Nanobody design against beta-soluble NSF attachment protein

The target is beta-soluble NSF attachment protein, or possibly one domain of it. Its sequence is: MDNSGKEKEAIQLMADADKKVKTSGSFLGGMFGGPHKVEEACEMYCRAANMFKMAKNWNAAGNAFCQAARIHMQLQNKHDSATSFIDAGNAFKKADPSEAIKCLNAAVDIYTDMVRQTCVCVSTRHACGCTCV

The site combines a helical surface, carrying both nonpolar and acidic side chains, with a neighbouring stretch of strand. The binder is a nanobody, which starts as: QVQLQESGGGLEQPGGSLRLSCATSGVGFIIYFKGWYRQAPGKQRELVATFLEDEIIIYADFVEGRFTISRDNAKNTVYLQMNGLRPEDTAVYYCHAVLRFLSSYRTEEYWGQGTQVTVSS

The two are predicted to dock like this:
């Protein structure tokens, strides 16, 4: 299968998902299943991300997962938002490690807020640090 | 079907040690968070330690280096090694996981039934 064909298909899927998000916020979108459209958009972003991964476009895959994460936060689905940032970080690890760290830190921040902890200590292979709010 | 099975709780003296285990059963999912929470009588459930990914570990501040979370991916099991136990560590300890089935775009949260840890002289 041609990787450029998968990239083009993924780009179109991203654009379609963006459109669904925009229409879900309108008065008519809310009356005719606005939350369902936004859930469909998140699924479309995840599909696009996986297509970008198959094409080995790691930065585009990471960006697609970040879009899913932002929409999940908009929907107050904090677990889904945090896990989408984890997926973004894992994709970025292959192309842009600094962006991967930002995404993983975003996931940590969401989880910390969700568990209502004032201070947590984060340990990685190379670093250990505590953060307070 | 996902099930979390805890073991290893019990009664200890202050300064003692216990090792908790939590095995996850089932297939067809990705685990994003897996770790331990606790709930003491009259208190809210609170994080103790959790994995985020393979290498990121989050500890609550009160752990103060006394507890270590680890895992065996071949057995789908996480462990909590609890050293320097104090009476305030007395609680029910719950295994917790956040995962997503490969057939779904949404995550789900699972809890074990809990294992009692009691620290008294």
């Amino acid at each position: 299968m041609d990787n450029s064909g998968k990239e083009k298909e993924a780009i179109q899927l991203m654009a379609d998902a963006d459109k669904k998000v925009k229409t879900s916020g309108s008065f008519l979108g809310g009356m005719f299943g606005g939350p369902h459209k936004v859930e469909e958009a998140c699924e479309m972003y995840c599909r696009a991300a996986n297509m970008f991964k198959m094409a080995k476009n790691w930065n585009a895959a990471g960006n697609a997962f970040c879009q899913a994460a932002r929409i999940h936060m908009q929907l107050q689905n904090k677990h889904d938002s945090a896990t989408s940032f984890i997926d973004a970080g894992n994709a970025f690890k292959k192309a842009d490690p600094s962006e991967a760290i930002k995404c993983l830190n975003a996931a940590v921040d969401i989880y910390t807020d969700m568990v209502r902890q004032t201070c947590v200590c984060v340990s990685t292979r190379h670093a250990c640090g505590c953060t307070c709010v | 079907q996902v099930q979390l099975q805890e073991s290893g709780g019990g009664l200890e003296q202050p300064g003692g040690s216990l090792r908790l285990s939590c095995a996850t059963s089932g297939v067809g999912f990705i685990i994003y968070f897996k770790g331990w929470y606790r709930q003491a009588p009259g208190k809210q459930r609170e994080l103790v330690a959790t994995f985020l990914e393979d290498e990121i570990i989050i500890y609550a501040d009160f752990v103060e280096g006394r507890f270590t979370i680890s895992r065996d991916n071949a057995k789908n099991t996480v462990y909590l090694q609890m050293n320097g136990l104090r009476p305030e560590d007395t609680a029910v300890y719950y295994c917790h996981a956040v995962l997503r089935f490969l057939s779904s775009y949404r995550t789900e949260e699972y809890w074990g039934q809990g294992t009692q840890v009691t620290v008294s002289s």

Residues are numbered sequentially along each chain, not by an antibody scheme. All structures here are predicted, and every binding outcome is inferred from them rather than measured.

1. In the binder's CDR2, Glu53 rests on target Ile86 and hydrogen-bonds to target Asn90, while Ile56 touches target Leu104. Is predicted binding better after Glu53Leu and Ile56Leu, or not? Not. It is far worse, so the starting design stays. The variant has no reliable placement on the target. Losing the hydrogen bond or reshaping the contact with Leu104 could be responsible, but the two changes cannot be separated.

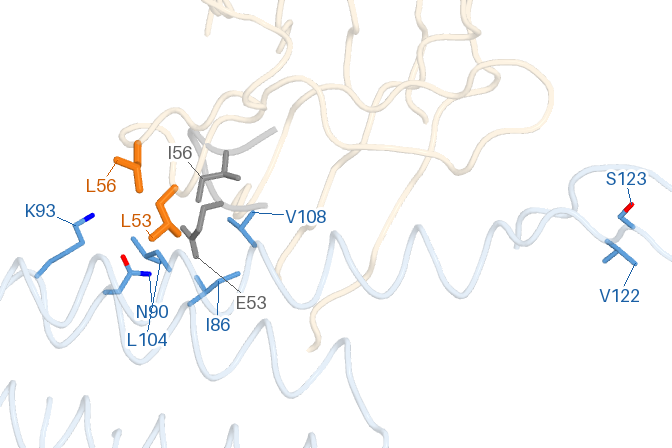
Glu53Leu and Ile56Leu near target Ile86, Asn90 and Leu104, with old side chains gray, new ones orange and target residues blue. Only one of the repeated predictions is pictured each time, with dashes for its possible hydrogen bonds; the text follows the consensus of the predictions, so the two can differ.

2. Binder Tyr59, in CDR2, forms a backbone-to-backbone hydrogen bond with Cys121 in a target strand. Is it true that Tyr59Phe would leave binding unaffected? No, predicted binding rises, and this becomes the best design so far. Phe59 keeps the backbone bond and settles against target Cys121 and Cys128, although binder Ile58 loses touch with target Val120. Without its hydroxyl, the ring probably suits these fairly nonpolar cysteines better.

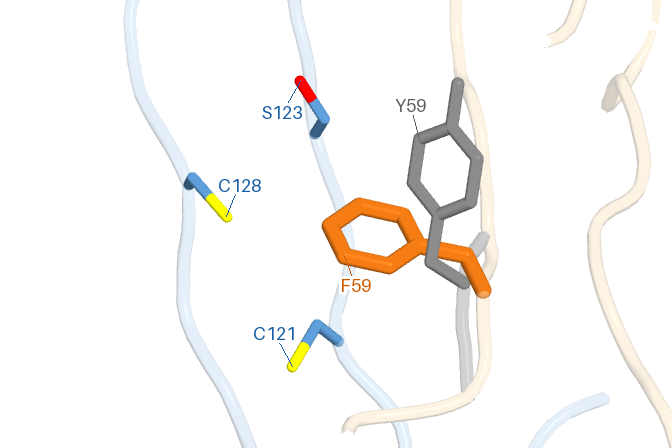
Tyr59Phe beside target Cys121, Ser123 and Cys128.

3. In the binder's CDR3, Thr107 hydrogen-bonds to target Asp80 through both backbone and side chain and lies against Asp80 and Thr83, while Glu108 has no lasting target contact. Is the variant with Thr107Ser and Glu108Arg a stronger binder? Yes, it is predicted to be stronger, and both changes are carried forward. Ser107 keeps both hydrogen bonds and the Thr83 contact but no longer presses on Asp80, and Arg108 finds no steady partner. A smaller side chain might ease the fit, or a positive charge might suit the acidic surroundings; this trial cannot tell which.

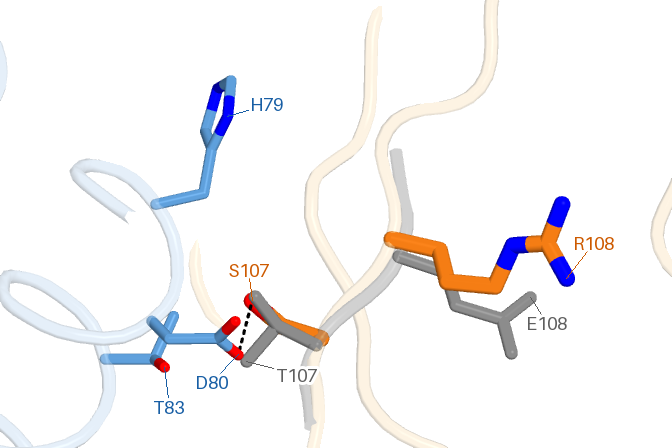
Thr107Ser and Glu108Arg with target His79, Asp80 and Thr83.

4. Binder Glu53 contacts target Ile86 and Asn90, and binder Ser107 contacts target Asp80 and Thr83. Would you keep the variant with Glu53Asp and Ser107Asp, or drop it? Drop it; predicted binding suffers greatly. The shorter Asp53 only grazes target Asn90 and Lys93. Asp107 keeps the backbone bond and gains a hydrogen bond to Thr83, but puts a negative charge beside Asp80. Lost reach and charge repulsion may both contribute.

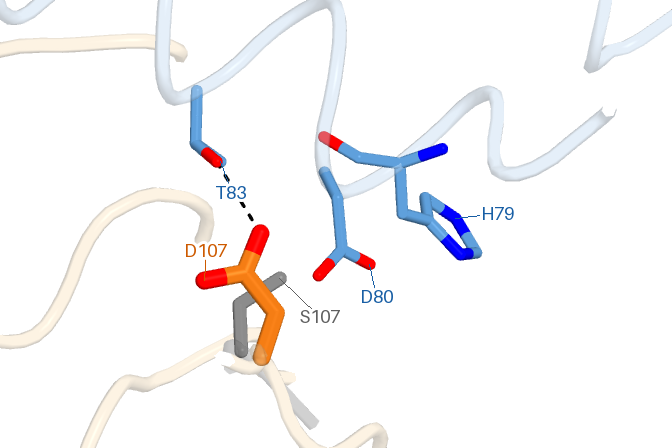
Ser107Asp beside target His79, Asp80 and Thr83.

5. Binder Tyr32, in CDR1, lies across target Thr83, Ile86 and Asp87 and hydrogen-bonds to Asp87, while binder Ile56 meets target Leu104. Is binding better after Tyr32Ser and Ile56Thr, or not? Not. It is predicted to be far worse than for the best design so far. No dependable bound arrangement emerges. Both changes put small polar groups in place of larger packing surfaces, which probably costs contact with the helices, though neither can be blamed alone.

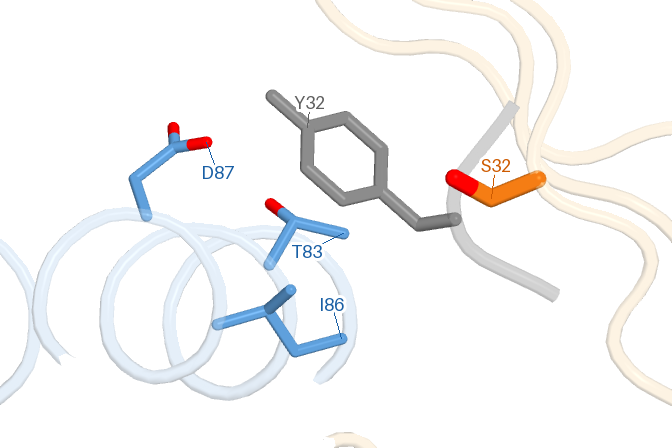
Tyr32Ser near target Thr83, Ile86 and Asp87, with the variant laid onto the earlier design's pose.

6. Binder Val98, in CDR3, touches target His79. Is it true that Val98Ile would leave binding unaffected? No, computed binding rises, and the change joins the best design so far. Ile98 still meets His79 and now also reaches target Tyr111. The extra carbon plausibly fills a small gap between the two rings while preserving valine's branched shape.

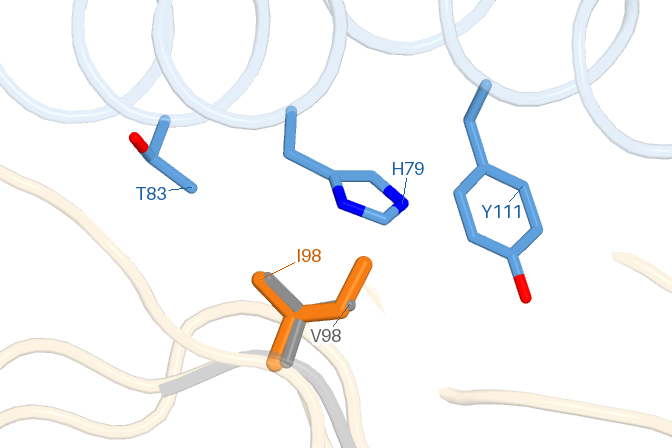
Val98Ile with target His79, Thr83 and Tyr111.

7. Binder Phe33, in CDR1, nestles against target Ala82, Ile86 and Tyr111. Is the Phe33Arg variant a stronger binder? No, it is modelled as a far weaker one, and Phe33 stays. The variant cannot be placed with confidence. Arginine probably fares badly because this largely nonpolar patch offers little to compensate a buried charge.

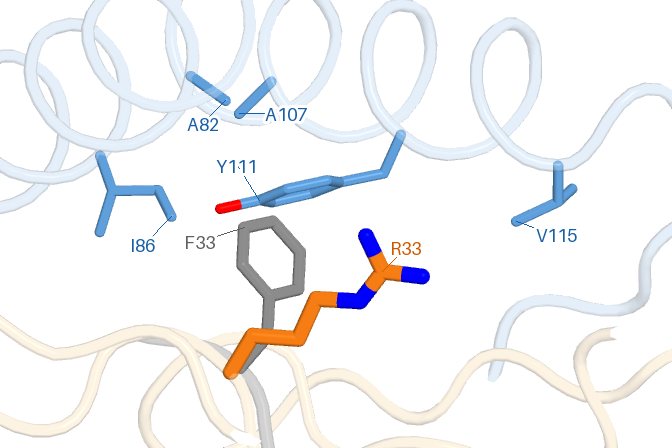
Phe33Arg among target Ala82, Ile86 and Tyr111.

8. Binder Thr50, in CDR2, sits against target Tyr111. Would you keep the Thr50Gly variant or drop it? Drop it; expected binding falls sharply. No convincing complex is predicted. Glycine leaves no side chain to meet the tyrosine ring, and its flexibility may also loosen the start of CDR2.

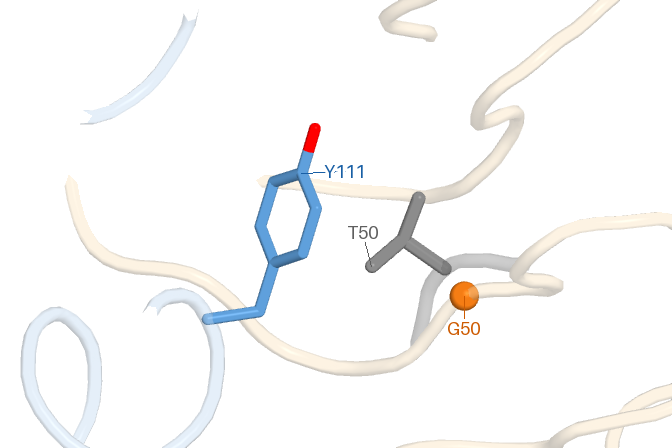
Thr50Gly beside target Tyr111.

9. Binder Phe33 touches target Ala82, Ile86 and Tyr111, while binder Ser107 hydrogen-bonds to target Asp80 and rests on Thr83. Is predicted binding better after Phe33His and Ser107Ala, or not? Not. It is far worse, and neither change is kept. The binder's position becomes uncertain. Histidine brings a more polar ring to a nonpolar patch, and alanine lacks the hydroxyl that bonds to Asp80, so either could account for the loss.

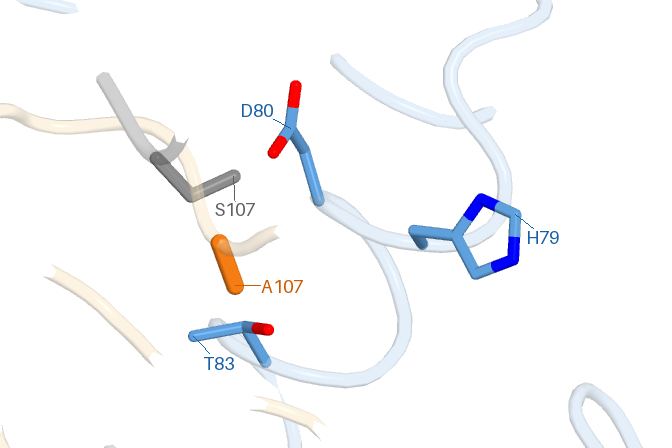
Ser107Ala with target His79, Asp80 and Thr83.

10. Binder Phe59 pairs its backbone with target Cys121 and lays its ring on Cys121 and Cys128. Is it true that Phe59Pro would leave binding unaffected? No, predicted binding drops, so Phe59 remains. Pro59 merely brushes target Gln117, Cys119 and Val120, and binder Leu47 loses its backbone bond to Gln117. Proline has neither an aromatic ring nor a backbone NH, which probably spoils the strand pairing. A new salt bridge from binder Arg106 to target Glu39 does not appear to compensate.

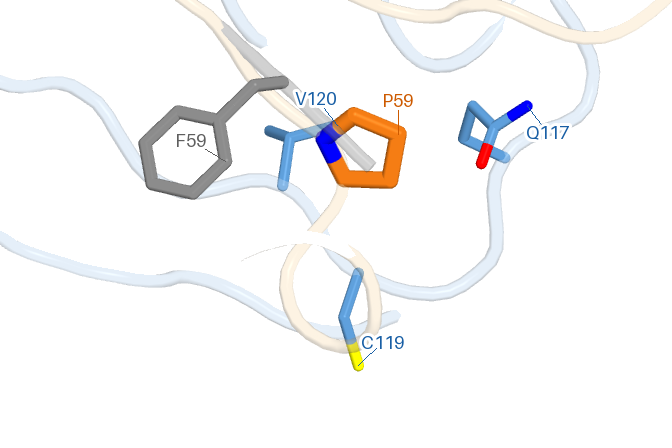
Phe59Pro near target Gln117, Cys119 and Val120, with the old binder laid onto the new pose.

11. Binder Phe59 contacts target Cys121 and Cys128, and binder Ser107 contacts target Asp80 and Thr83. Is the variant with Phe59Tyr and Ser107Thr, which restores two starting residues, a stronger binder? No, it is predicted to be far weaker and is set aside. The hydrogen bonds at both positions survive, but Tyr59 loses the ring's contact with the cysteines, and Thr107 again presses on Asp80. This suggests that side-chain fit matters even when hydrogen bonding is intact.

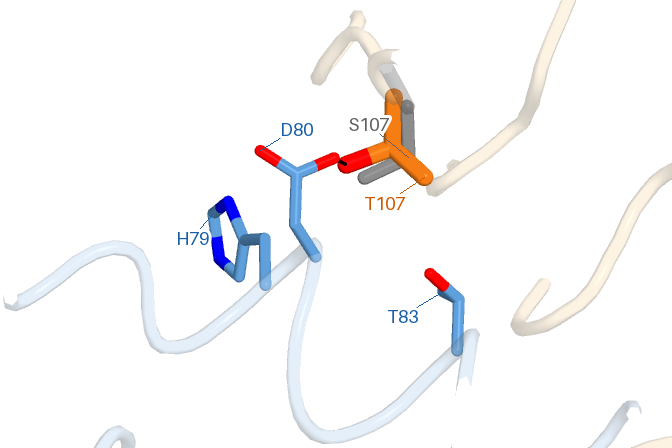
Ser107Thr beside target His79, Asp80 and Thr83.

12. Binder Thr50 has target Tyr111 as its contact. Would you keep the Thr50Ile variant or drop it? Either way; predicted binding hardly shifts, and the best design so far retains threonine. Ile50 also rests on Tyr111. Elsewhere, binder Ile58 reaches target Thr112 and binder Ser107 gains a hydrogen bond to target Thr83, with no evident benefit. Taken with the glycine result, this suggests that position 50 needs some bulk but not a hydroxyl.

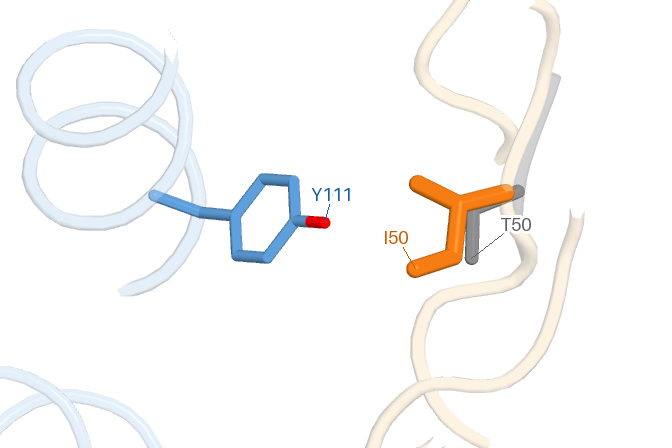
Thr50Ile beside target Tyr111.

13. The ring of binder Phe59 lies on target Cys121 and Cys128. Is binding better after Phe59Tyr alone, or not? Not. It is computed to be worse, and phenylalanine stays. Tyr59 keeps the backbone bond but loses the ring contacts, which seems to outweigh a new backbone bond from binder Asp61 to target Cys119 and a restored contact from binder Ile58 to target Val120. The loss is smaller than in trial 11, suggesting that Ser107Thr adds a cost of its own there.

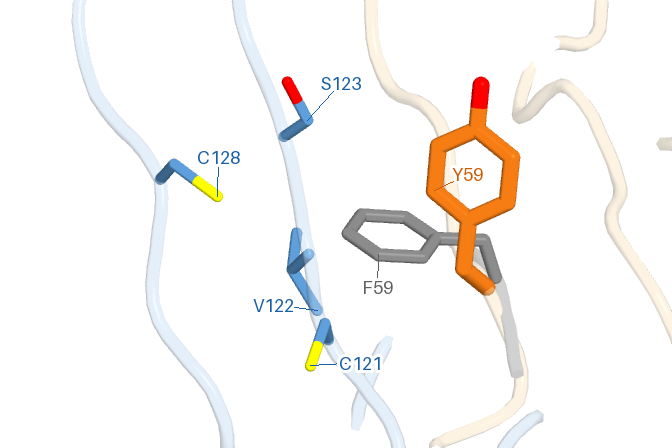
Phe59Tyr with target Cys121, Val122, Ser123 and Cys128.

14. Binder Arg106, in CDR3, lies against target Asp80 and forms a salt bridge with it. Is it true that Arg106Pro would leave binding unaffected? No, modelled binding drops steeply, and the change is discarded. Pro106 scarcely reaches Asp80, and contacts from binder Leu47 to target Val115 and from binder Glu55 to target Arg125 disappear. Losing a polar partner for Asp80 is a likely cause, and proline may also distort the loop.

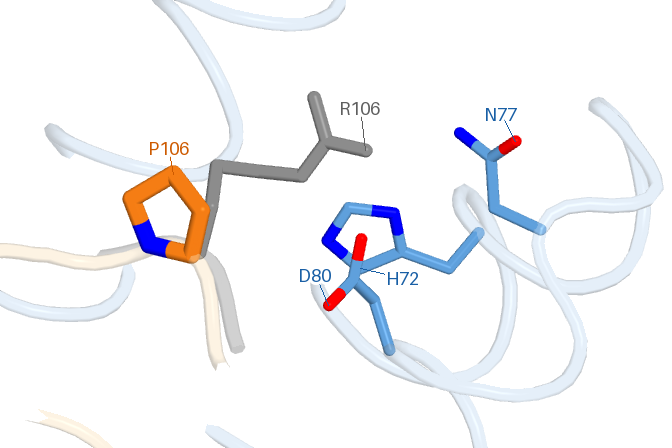
Arg106Pro near target His72, Asn77 and Asp80.

15. Binder Arg106 pairs its positive charge with target Asp80. Is the Arg106His variant a stronger binder? No, it is predicted to bind about as well, and the best design so far keeps arginine. His106 rests on Asp80 and hydrogen-bonds to both Asp80 and target Glu39, while some packing elsewhere is lost. Hydrogen bonds to these acids can apparently stand in for the salt bridge.

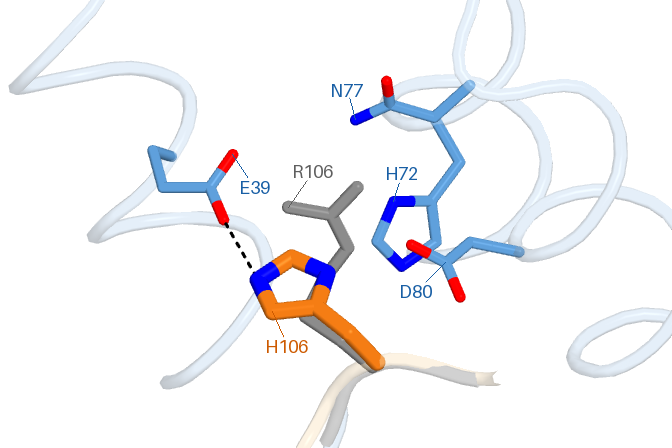
Arg106His with target Glu39, His72, Asn77 and Asp80.

16. Binder Arg106 offers target Asp80 both close contact and an opposite charge. Would you keep the Arg106Ala variant or drop it? Drop it; predicted binding suffers badly. The variant has no trustworthy bound position. Alanine does not constrain the backbone as proline does, so the simplest reading of both results is that this position needs a side chain able to reach and bond to Asp80.

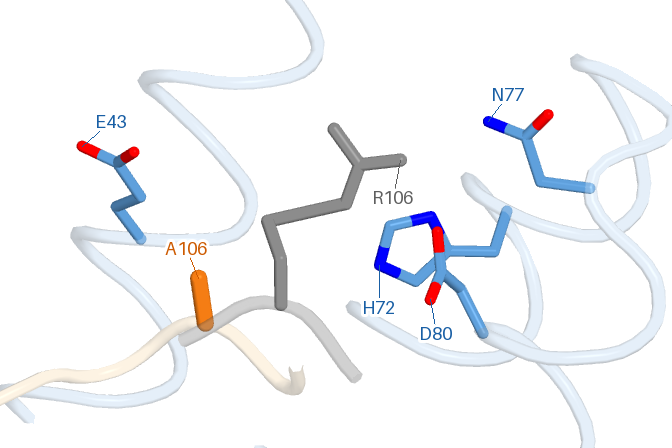
Arg106Ala near target Glu43, His72, Asn77 and Asp80.

The best design overall comes from trial 6 and carries Tyr59Phe, Val98Ile, Thr107Ser and Glu108Arg. It is predicted to bind far better than the starting design, with a confidently modelled interface. Its sequence is: QVQLQESGGGLEQPGGSLRLSCATSGVGFIIYFKGWYRQAPGKQRELVATFLEDEIIIFADFVEGRFTISRDNAKNTVYLQMNGLRPEDTAVYYCHAILRFLSSYRSREYWGQGTQVTVSS

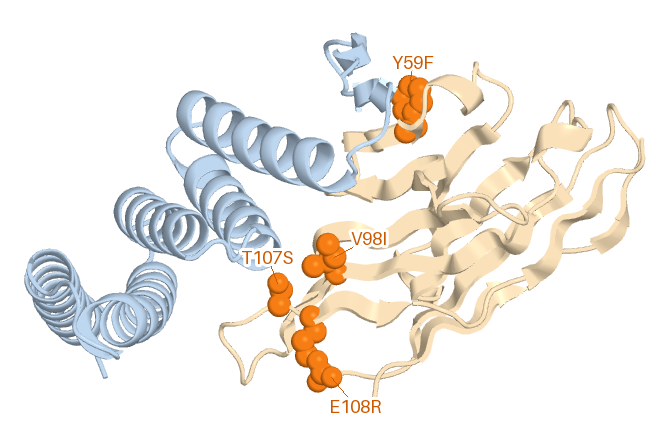
The whole final complex, with the target pale blue, the binder pale orange and side chains that differ from the start as orange spheres.

On the target's helices, the predictions favor aromatic and nonpolar cover for Ile86 and Tyr111. That means phenylalanine at binder position 33, isoleucine at 98 and a branched side chain, threonine or isoleucine, at 50. Binder Tyr32, Glu53 and Ile56 also seem worth preserving, although the evidence for them comes only from paired changes.

Along the target's strand, they favor backbone pairing and a phenylalanine at binder position 59 against target Cys121 and Cys128. Around target Asp80, they favor hydrogen-bond donors: arginine or histidine at binder position 106 and serine at 107. The separate value of binder Arg108 is unknown.

The predictions argue against arginine at binder position 33, glycine at 50, tyrosine or proline at 59, and alanine or proline at 106. Less certainly, they also argue against placing a negative charge beside target Asp80.